Nanobody substitutions against the energy transducer TonB

The site on TonB, an energy transducer from Gemmatimonas sp., poses a mixed chemical problem. A loop carrying adjacent aspartates and exposed backbone lies beside aromatic and aliphatic side chains and a short strand. A binder has to replace the water around the polar groups while also covering the nonpolar surface.

Target sequence: MPDERPQMLNDDLPFRYPVAMYQRKVQGNVILRLFVDADGRVVPDSIRIAEPSGHAALDSAALAGASQLRFRPARLRGTPMAVVLRYPVHFRHPQGAPLPADSL

Starting nanobody: DVQLQASGGGSVQAGGSLRLSCVASQNISIFNILGWYRQVPGSQRERVALIKDGGTIYAGSVEGRFTISRDNAKNSIYLQMNNLKPEDSAVYYCRASNFFPYWGQGTQVTVSS

Here is the predicted structure of the unmutated complex.
Amino acid sequence: MPDERPQMLNDDLPFRYPVAMYQRKVQGNVILRLFVDADGRVVPDSIRIAEPSGHAALDSAALAGASQLRFRPARLRGTPMAVVLRYPVHFRHPQGAPLPADSL
Amino acid sequence: DVQLQASGGGSVQAGGSLRLSCVASQNISIFNILGWYRQVPGSQRERVALIKDGGTIYAGSVEGRFTISRDNAKNSIYLQMNNLKPEDSAVYYCRASNFFPYWGQGTQVTVSS
Repeated sequence: MPDERPQMLNDDLPFRYPVAMYQRKVQGNVILRLFVDADGRVVPDSIRIAEPSGHAALDSAALAGASQLRFRPARLRGTPMAVVLRYPVHFRHPQGAPLPADSL
Repeated sequence: DVQLQASGGGSVQAGGSLRLSCVASQNISIFNILGWYRQVPGSQRERVALIKDGGTIYAGSVEGRFTISRDNAKNSIYLQMNNLKPEDSAVYYCRASNFFPYWGQGTQVTVSS
């Protein structure tokens, strides 16, 4: 088990809100399962949906962007190590109603 | 469409303090990344402070002196700047992002020695 968790490095999350979903203000959460290697890179073939949003378009958008995530890798006693990570992707519209995750 | 309005800049002597505010036209709770950037003429805009993944990240040059915070009820992001130095002089921009950044218009901070 690592003693330091991965930390996301991107300045903007590498996902695109599907236009049709955005226009209709459809919101949702996609929980991804990612293998993050010791260099902090997501292994593309490892990307899975752990918990779908209920909207195929949002799920597909999360899958499409996940390989562009960059991390400071997990560490064990200072040594970088690979880890399986559950990563939430929140699709929120500026005019949408708050969802429970919005209160974090 | 999200609009951000930054304010609170001004002139101050070295060692002084300022508090910047940024008011959003929409609910800021939806943004995963909130922050302040600054720009000196002729240079690229640089990251100053972010709220990301439930934590805060600071540029090394401001750590211990600046504090970023948010108030969701007021749709506002703040930057408390203490022990200001002449090298902190810049236009400060607030930024809110999920997948695409929204920027404020900026507020000028001038620190005289």

All structures and outcomes here were computed, and none was measured in the laboratory. Residues are numbered sequentially along each chain, not by an antibody convention. Each variant was made from the best design so far, called the template, and compared with it. Substituted residues always belong to the binder.

1. The first variant combined I33->V in CDR1 with R95->M and P101->V in CDR3. I33 had rested against target D12, which P101 only grazed. R95 had formed a salt bridge with D12 and a hydrogen bond to the backbone of target D11. Predicted affinity decreased sharply, and no reliable binding mode emerged. Methionine cannot supply arginine's charge or hydrogen bond donors, which is a plausible cause, although the other substitutions may have contributed.

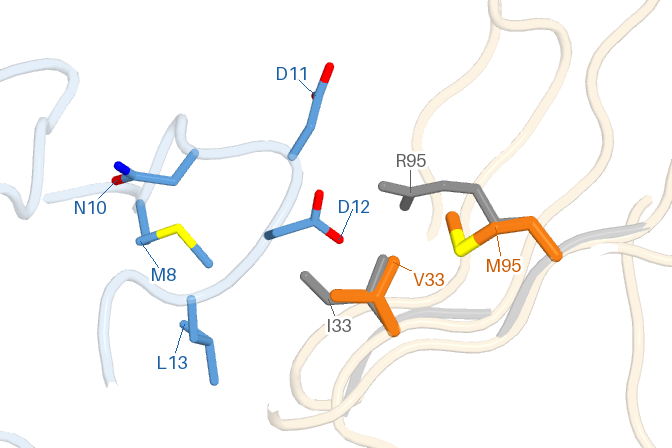
I33->V and R95->M near target D11, D12 and L13, with old side chains in gray, new ones in orange and target residues in blue. Only one of the repeated predictions is pictured each time, with dashes for its possible hydrogen bonds; some don't hold up in repeat predictions, and the text doesn't count them.

2. I30->W in CDR1 was paired with S97->Y in CDR3. I30 had lain against target R92 and P94, and S97 had hydrogen-bonded to target D12. The pair was predicted to impair binding, and the nanobody could not be placed with confidence. Either large ring may have crowded a space suited to a smaller residue.

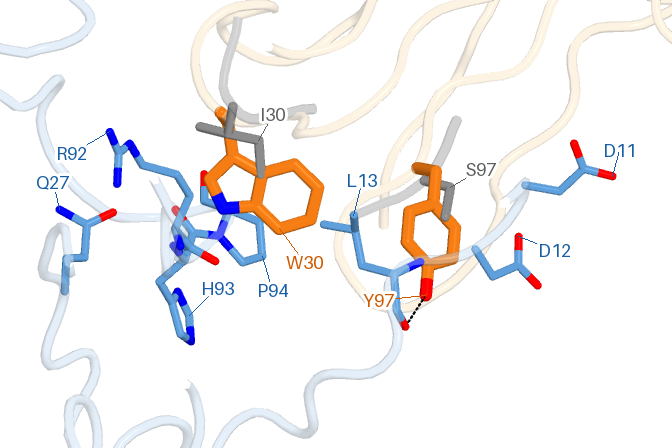
I30->W and S97->Y with target D12, R92 and P94.

3. R95->K exchanged one positive side chain for another at the CDR3 position that engaged target D12 and the D11 backbone. The variant was predicted to bind better and became the template. Lysine kept both the salt bridge and the hydrogen bond, so the contacts alone did not explain the gain. Its compact, flexible tip may fit the acidic loop more easily than a broad guanidinium group.

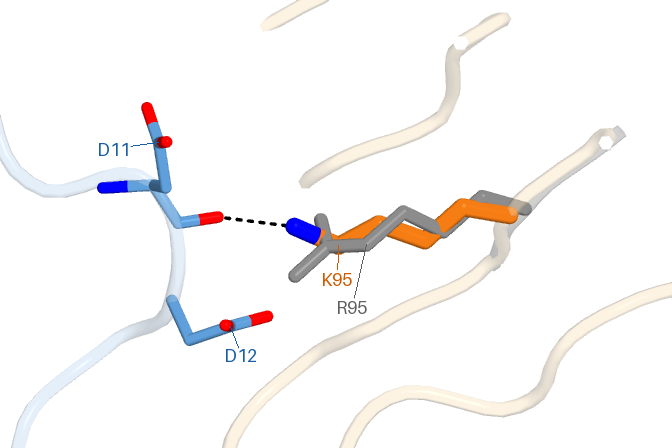
R95->K beside target D11 and D12.

4. K95->H put an imidazole ring in place of the lysine that bridged to target D12 and bonded to the D11 backbone. The calculation strongly disfavored it and gave no dependable pose. Histidine is shorter and mostly neutral at physiological pH, so it probably lacked both the reach and the charge for this job.

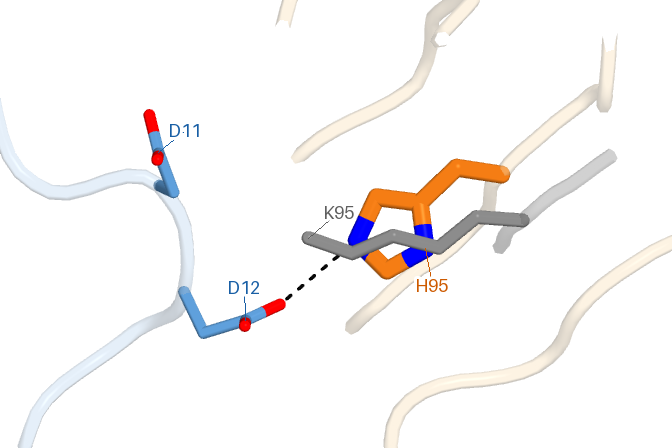
K95->H beside target D11 and D12.

5. N98->Y altered a CDR3 residue whose backbone had hydrogen-bonded to the backbone of target L13. The variant came out far behind in the prediction, with its position on the target uncertain. Tyrosine can in principle make the same main-chain bond, so its bulk or an altered loop shape was a more likely cause.

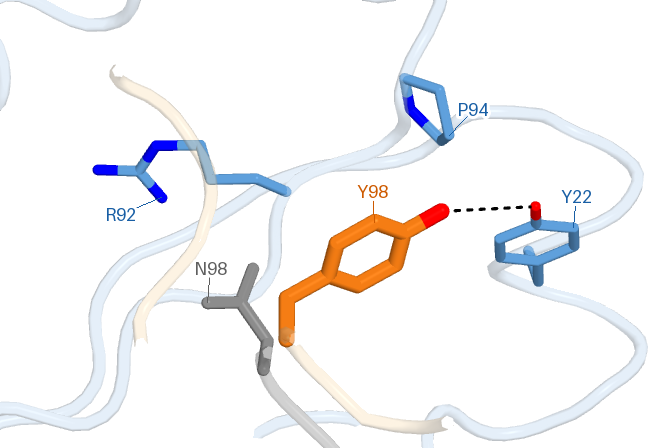
N98->Y with target Y22, R92 and P94.

6. K95->Y offered a long side chain with a hydroxyl group where lysine had held target D11 and D12. It was predicted to bind much worse, and no convincing complex formed in the model. A hydroxyl can donate a hydrogen bond but cannot balance an aspartate's charge. Together with the methionine and histidine variants, this suggested that position 95 needed a cation.

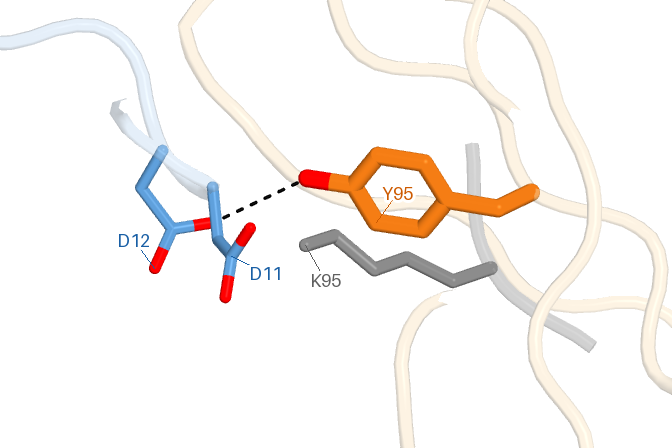
K95->Y beside target D11 and D12.

7. D53->G in CDR2 was combined with N98->Y in CDR3. D53 had only brushed target M8, while N98 had made the backbone bond with target L13. Predicted affinity fell steeply, and the binding mode was unresolved. Since N98->Y had done similar damage alone, the result said little about glycine at 53, except that it offered no rescue.

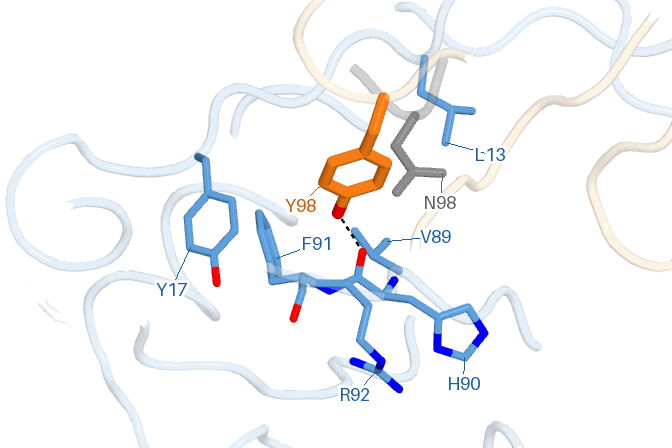
N98->Y with target L13, Y17 and V89 to R92.

8. Y102->P changed the end of CDR3, where the tyrosine had made only glancing contact with target Y22 and P94. The substitution was predicted to impair binding severely and left no trustworthy pose. Such light contacts hardly accounted for the loss. Proline removes a backbone NH and restricts the chain, so it may have distorted the base of the loop.

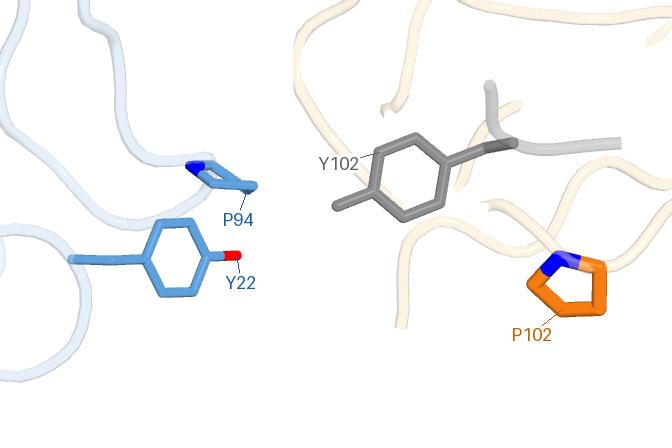
Y102->P near target Y22 and P94.

9. L50->M replaced a CDR2 leucine that sat just within reach of target D11. Predicted binding was essentially unchanged, and the template was retained. Methionine made the same marginal contact, as might be expected when one nonpolar side chain replaces another of similar size beside an aspartate.

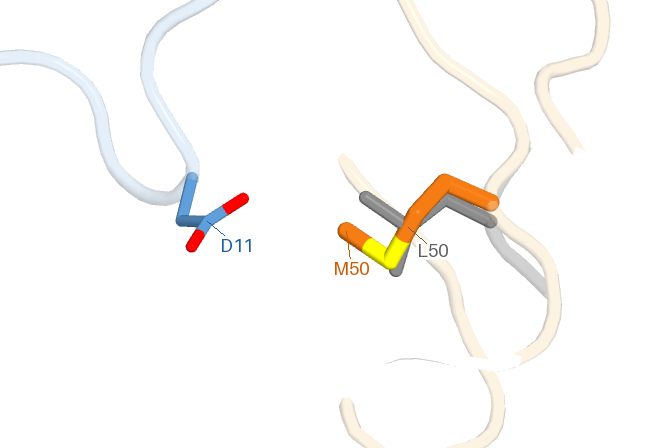
L50->M near target D11.

10. F99->Q placed an amide where a CDR3 phenyl ring had nestled among target L13, F15, Y17, V89 and F91. The variant was predicted to bind worse. Glutamine still touched F15, Y17 and F91 and added a hydrogen bond to the target H90 backbone, but it no longer reached L13 or V89. Binder F100 gained contact with target Y22, while the binder lost the contacts of I30 with P94 and of I33 and S97 with D12. The new hydrogen bond apparently could not repay the loss of nonpolar burial.

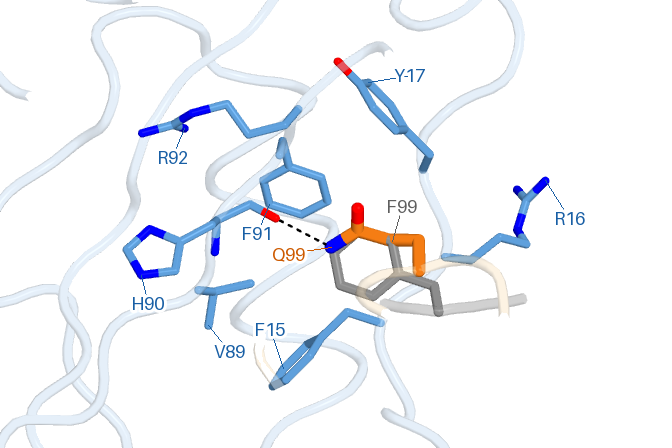
F99->Q with target F15, Y17, V89, H90 and F91.

11. F99->E introduced a negative charge in place of the same ring in the target's hydrophobic cluster. This variant also came out behind in the prediction. Glutamate lay against only target F15 and R16, and binder I57 picked up a contact with target Q7. A carboxylate is costly to strip of water, which probably kept it out of the space that phenylalanine had filled.

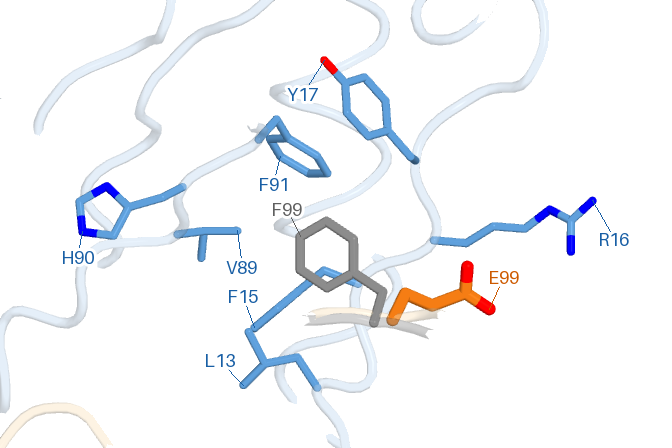
F99->E with target L13, F15, R16, Y17, V89 and F91.

12. L50->R brought a long cation to the CDR2 position that had scarcely met target D11. Predicted affinity decreased. Arginine hydrogen-bonded to the backbone of target M8 and N10, but binder K52 lost its bonds to those same residues. The new side chain seemed to displace an existing donor and put extra positive charge beside it, with no net gain in bonding.

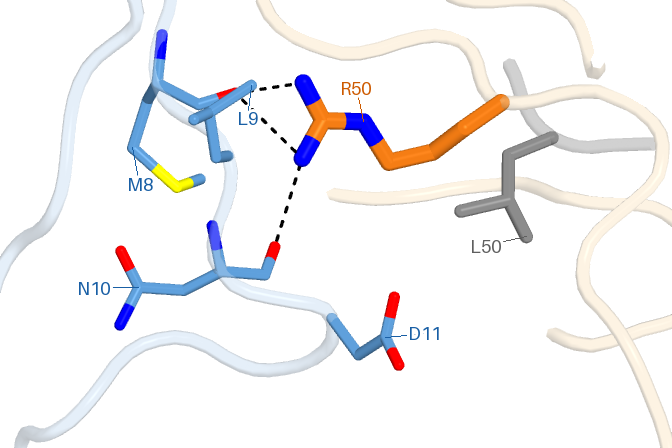
L50->R with target M8, L9, N10 and D11.

13. N32->R lengthened a CDR1 side chain that had leaned on target L13. The calculation favored this variant, which became the template and carried K95 forward. Arginine kept the L13 contact, extended over target Y87 and P88, and hydrogen-bonded to Y87 and the P88 backbone. The gain probably came from reaching strand partners that asparagine had left unused.

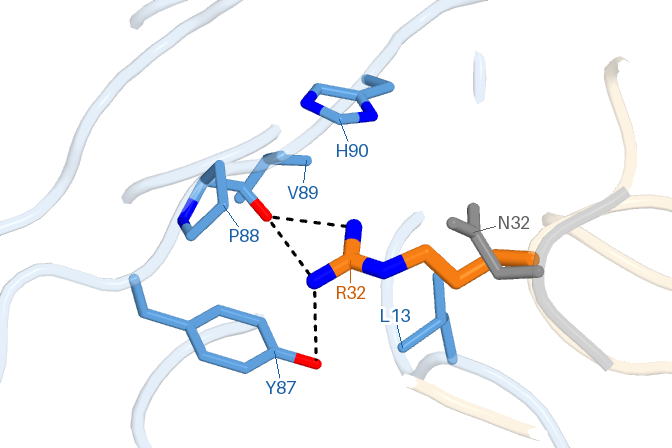
N32->R with target L13, Y87 and P88.

14. N98->L and P101->L were made together in CDR3. In this template, N98 had lightly touched target D12, L13 and R92, and P101 had skimmed D12. The pair was predicted to bind far worse. L98 made only faint contacts, and L101 pressed against D12, a poor partner for a hydrocarbon. Binder I33 gained contact with target D11, but R32 lost its hydrogen bonds to Y87 and P88, and F99 lost L13. A reshaped CDR3 may have disturbed these anchors, though neither substitution could be singled out.

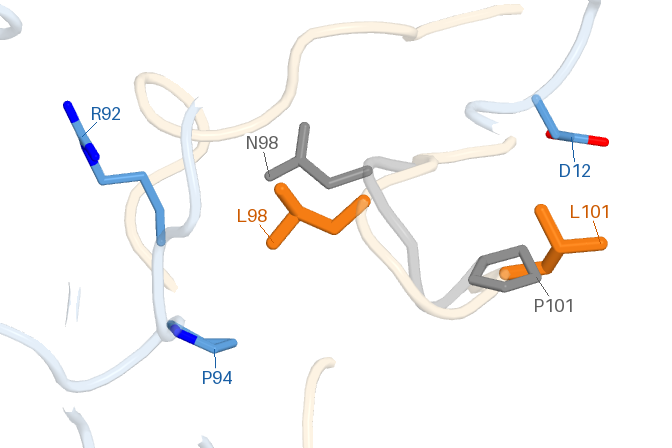
N98->L and P101->L with target D12, R92 and P94.

15. Q26->E in CDR1 was accompanied by G55->V in CDR2. Q26 had rested on target P94, and G55 had no consistent contact with the target. Predicted affinity increased, and both substitutions entered the template. E26 stayed on P94 and V55 remained without a steady partner, so the contacts did not explain the improvement or show which substitution produced it.

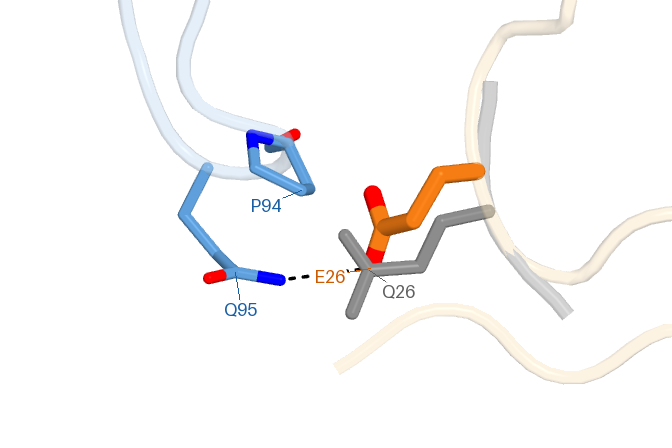
Q26->E beside target P94 and Q95.

16. E26->Q restored the CDR1 glutamine, alongside L50->N in CDR2 and F100->W in CDR3. E26 had lain on target P94, while L50 and F100 had been at the fringes of target D11 and D12, respectively. The combination was predicted to improve binding and became the template. Q26 kept the P94 contact, N50 had no steady partner, and W100 settled against target Y17 and Y22. Binder K52 gained a salt bridge with target D11 while losing its bond to the M8 backbone, and binder R32 and I33 gained packing against Y87 and D11, respectively. The larger aromatic surface and the added ion pair were both plausible contributors, but no substitution was tested alone.

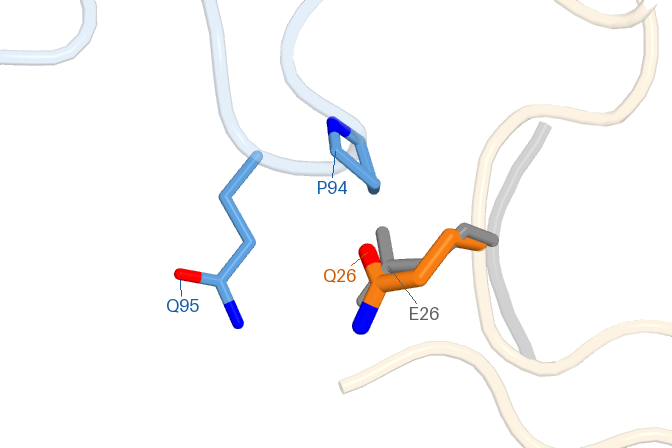
E26->Q beside target P94 and Q95.

17. R32->K in CDR1, G54->N in CDR2 and N98->L in CDR3 were introduced together. R32 had touched target L13 and bonded to Y87 and the P88 backbone, G54 had no regular partner, and N98 had paired with the L13 backbone. The variant was heavily disfavored by the calculation. K32 stayed on L13 but bonded to target H90 instead, L98 lay against R92 and P94 without the backbone bond, and N54 found no steady contact. Binder F99 traded target V89 for H90, binder I33 lost M8, and binder D53 lost a hydrogen bond to Y87. Losing the links to Y87 and the L13 backbone probably mattered, although the blame could not be apportioned.

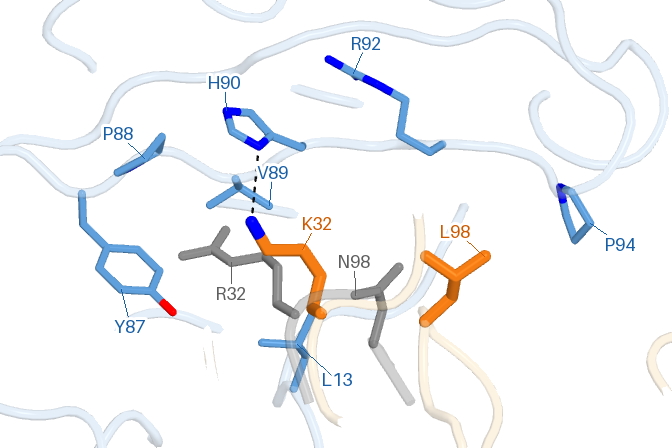
R32->K and N98->L with target L13, Y87, P88, H90, R92 and P94.

18. S97->K put a positive charge where the CDR3 serine had hydrogen-bonded to target D12. Predicted affinity dropped greatly, and the model gave no secure placement. Binder K95 already paired with D12, so another long cation may have met both crowding and repulsion. The earlier variant containing S97->Y was also consistent with limited room here.

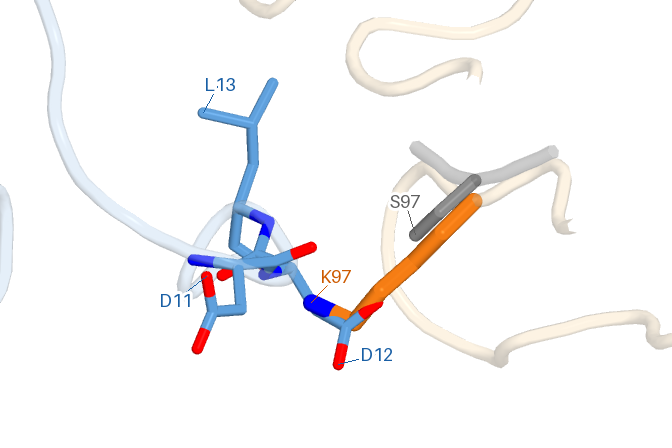
S97->K near target D11, D12 and L13.

The best design overall was variant 16, which carried N32->R, L50->N, G55->V, R95->K and F100->W. It was predicted to bind far better than the starting nanobody, and its interface was modelled with confidence.

Final sequence: DVQLQASGGGSVQAGGSLRLSCVASQNISIFRILGWYRQVPGSQRERVANIKDGVTIYAGSVEGRFTISRDNAKNSIYLQMNNLKPEDSAVYYCKASNFWPYWGQGTQVTVSS

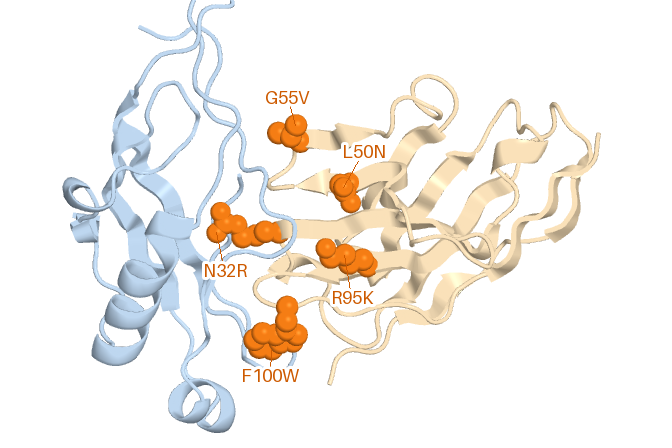
The final complex, with the target in pale blue, the binder in pale orange and side chains that differ from the start as orange spheres.

At the target's acidic loop, the predictions favored precisely placed cations and a small hydrogen bond donor. Binder position 95 did best with lysine, which engaged D12 and the D11 backbone, while S97 also bonded to D12 and binder R47 and K52 paired with D11. Neutral residues at 95 were disfavored, as was additional positive charge at 50 or 97.

On the target's nonpolar surface, the predictions favored phenylalanine at binder position 99, among L13, F15, Y17, V89 and F91, over a polar or acidic side chain. Arginine at 32 supplied the reach and donors to link L13 with Y87 and P88. Tryptophan at 100 covered Y17 and Y22 in the best design, although its own contribution, like those of N50 and V55, was not isolated. The calculations also favored leaving the CDR3 scaffold intact by keeping N98 and avoiding proline at 102, a position that mattered despite hardly touching the target.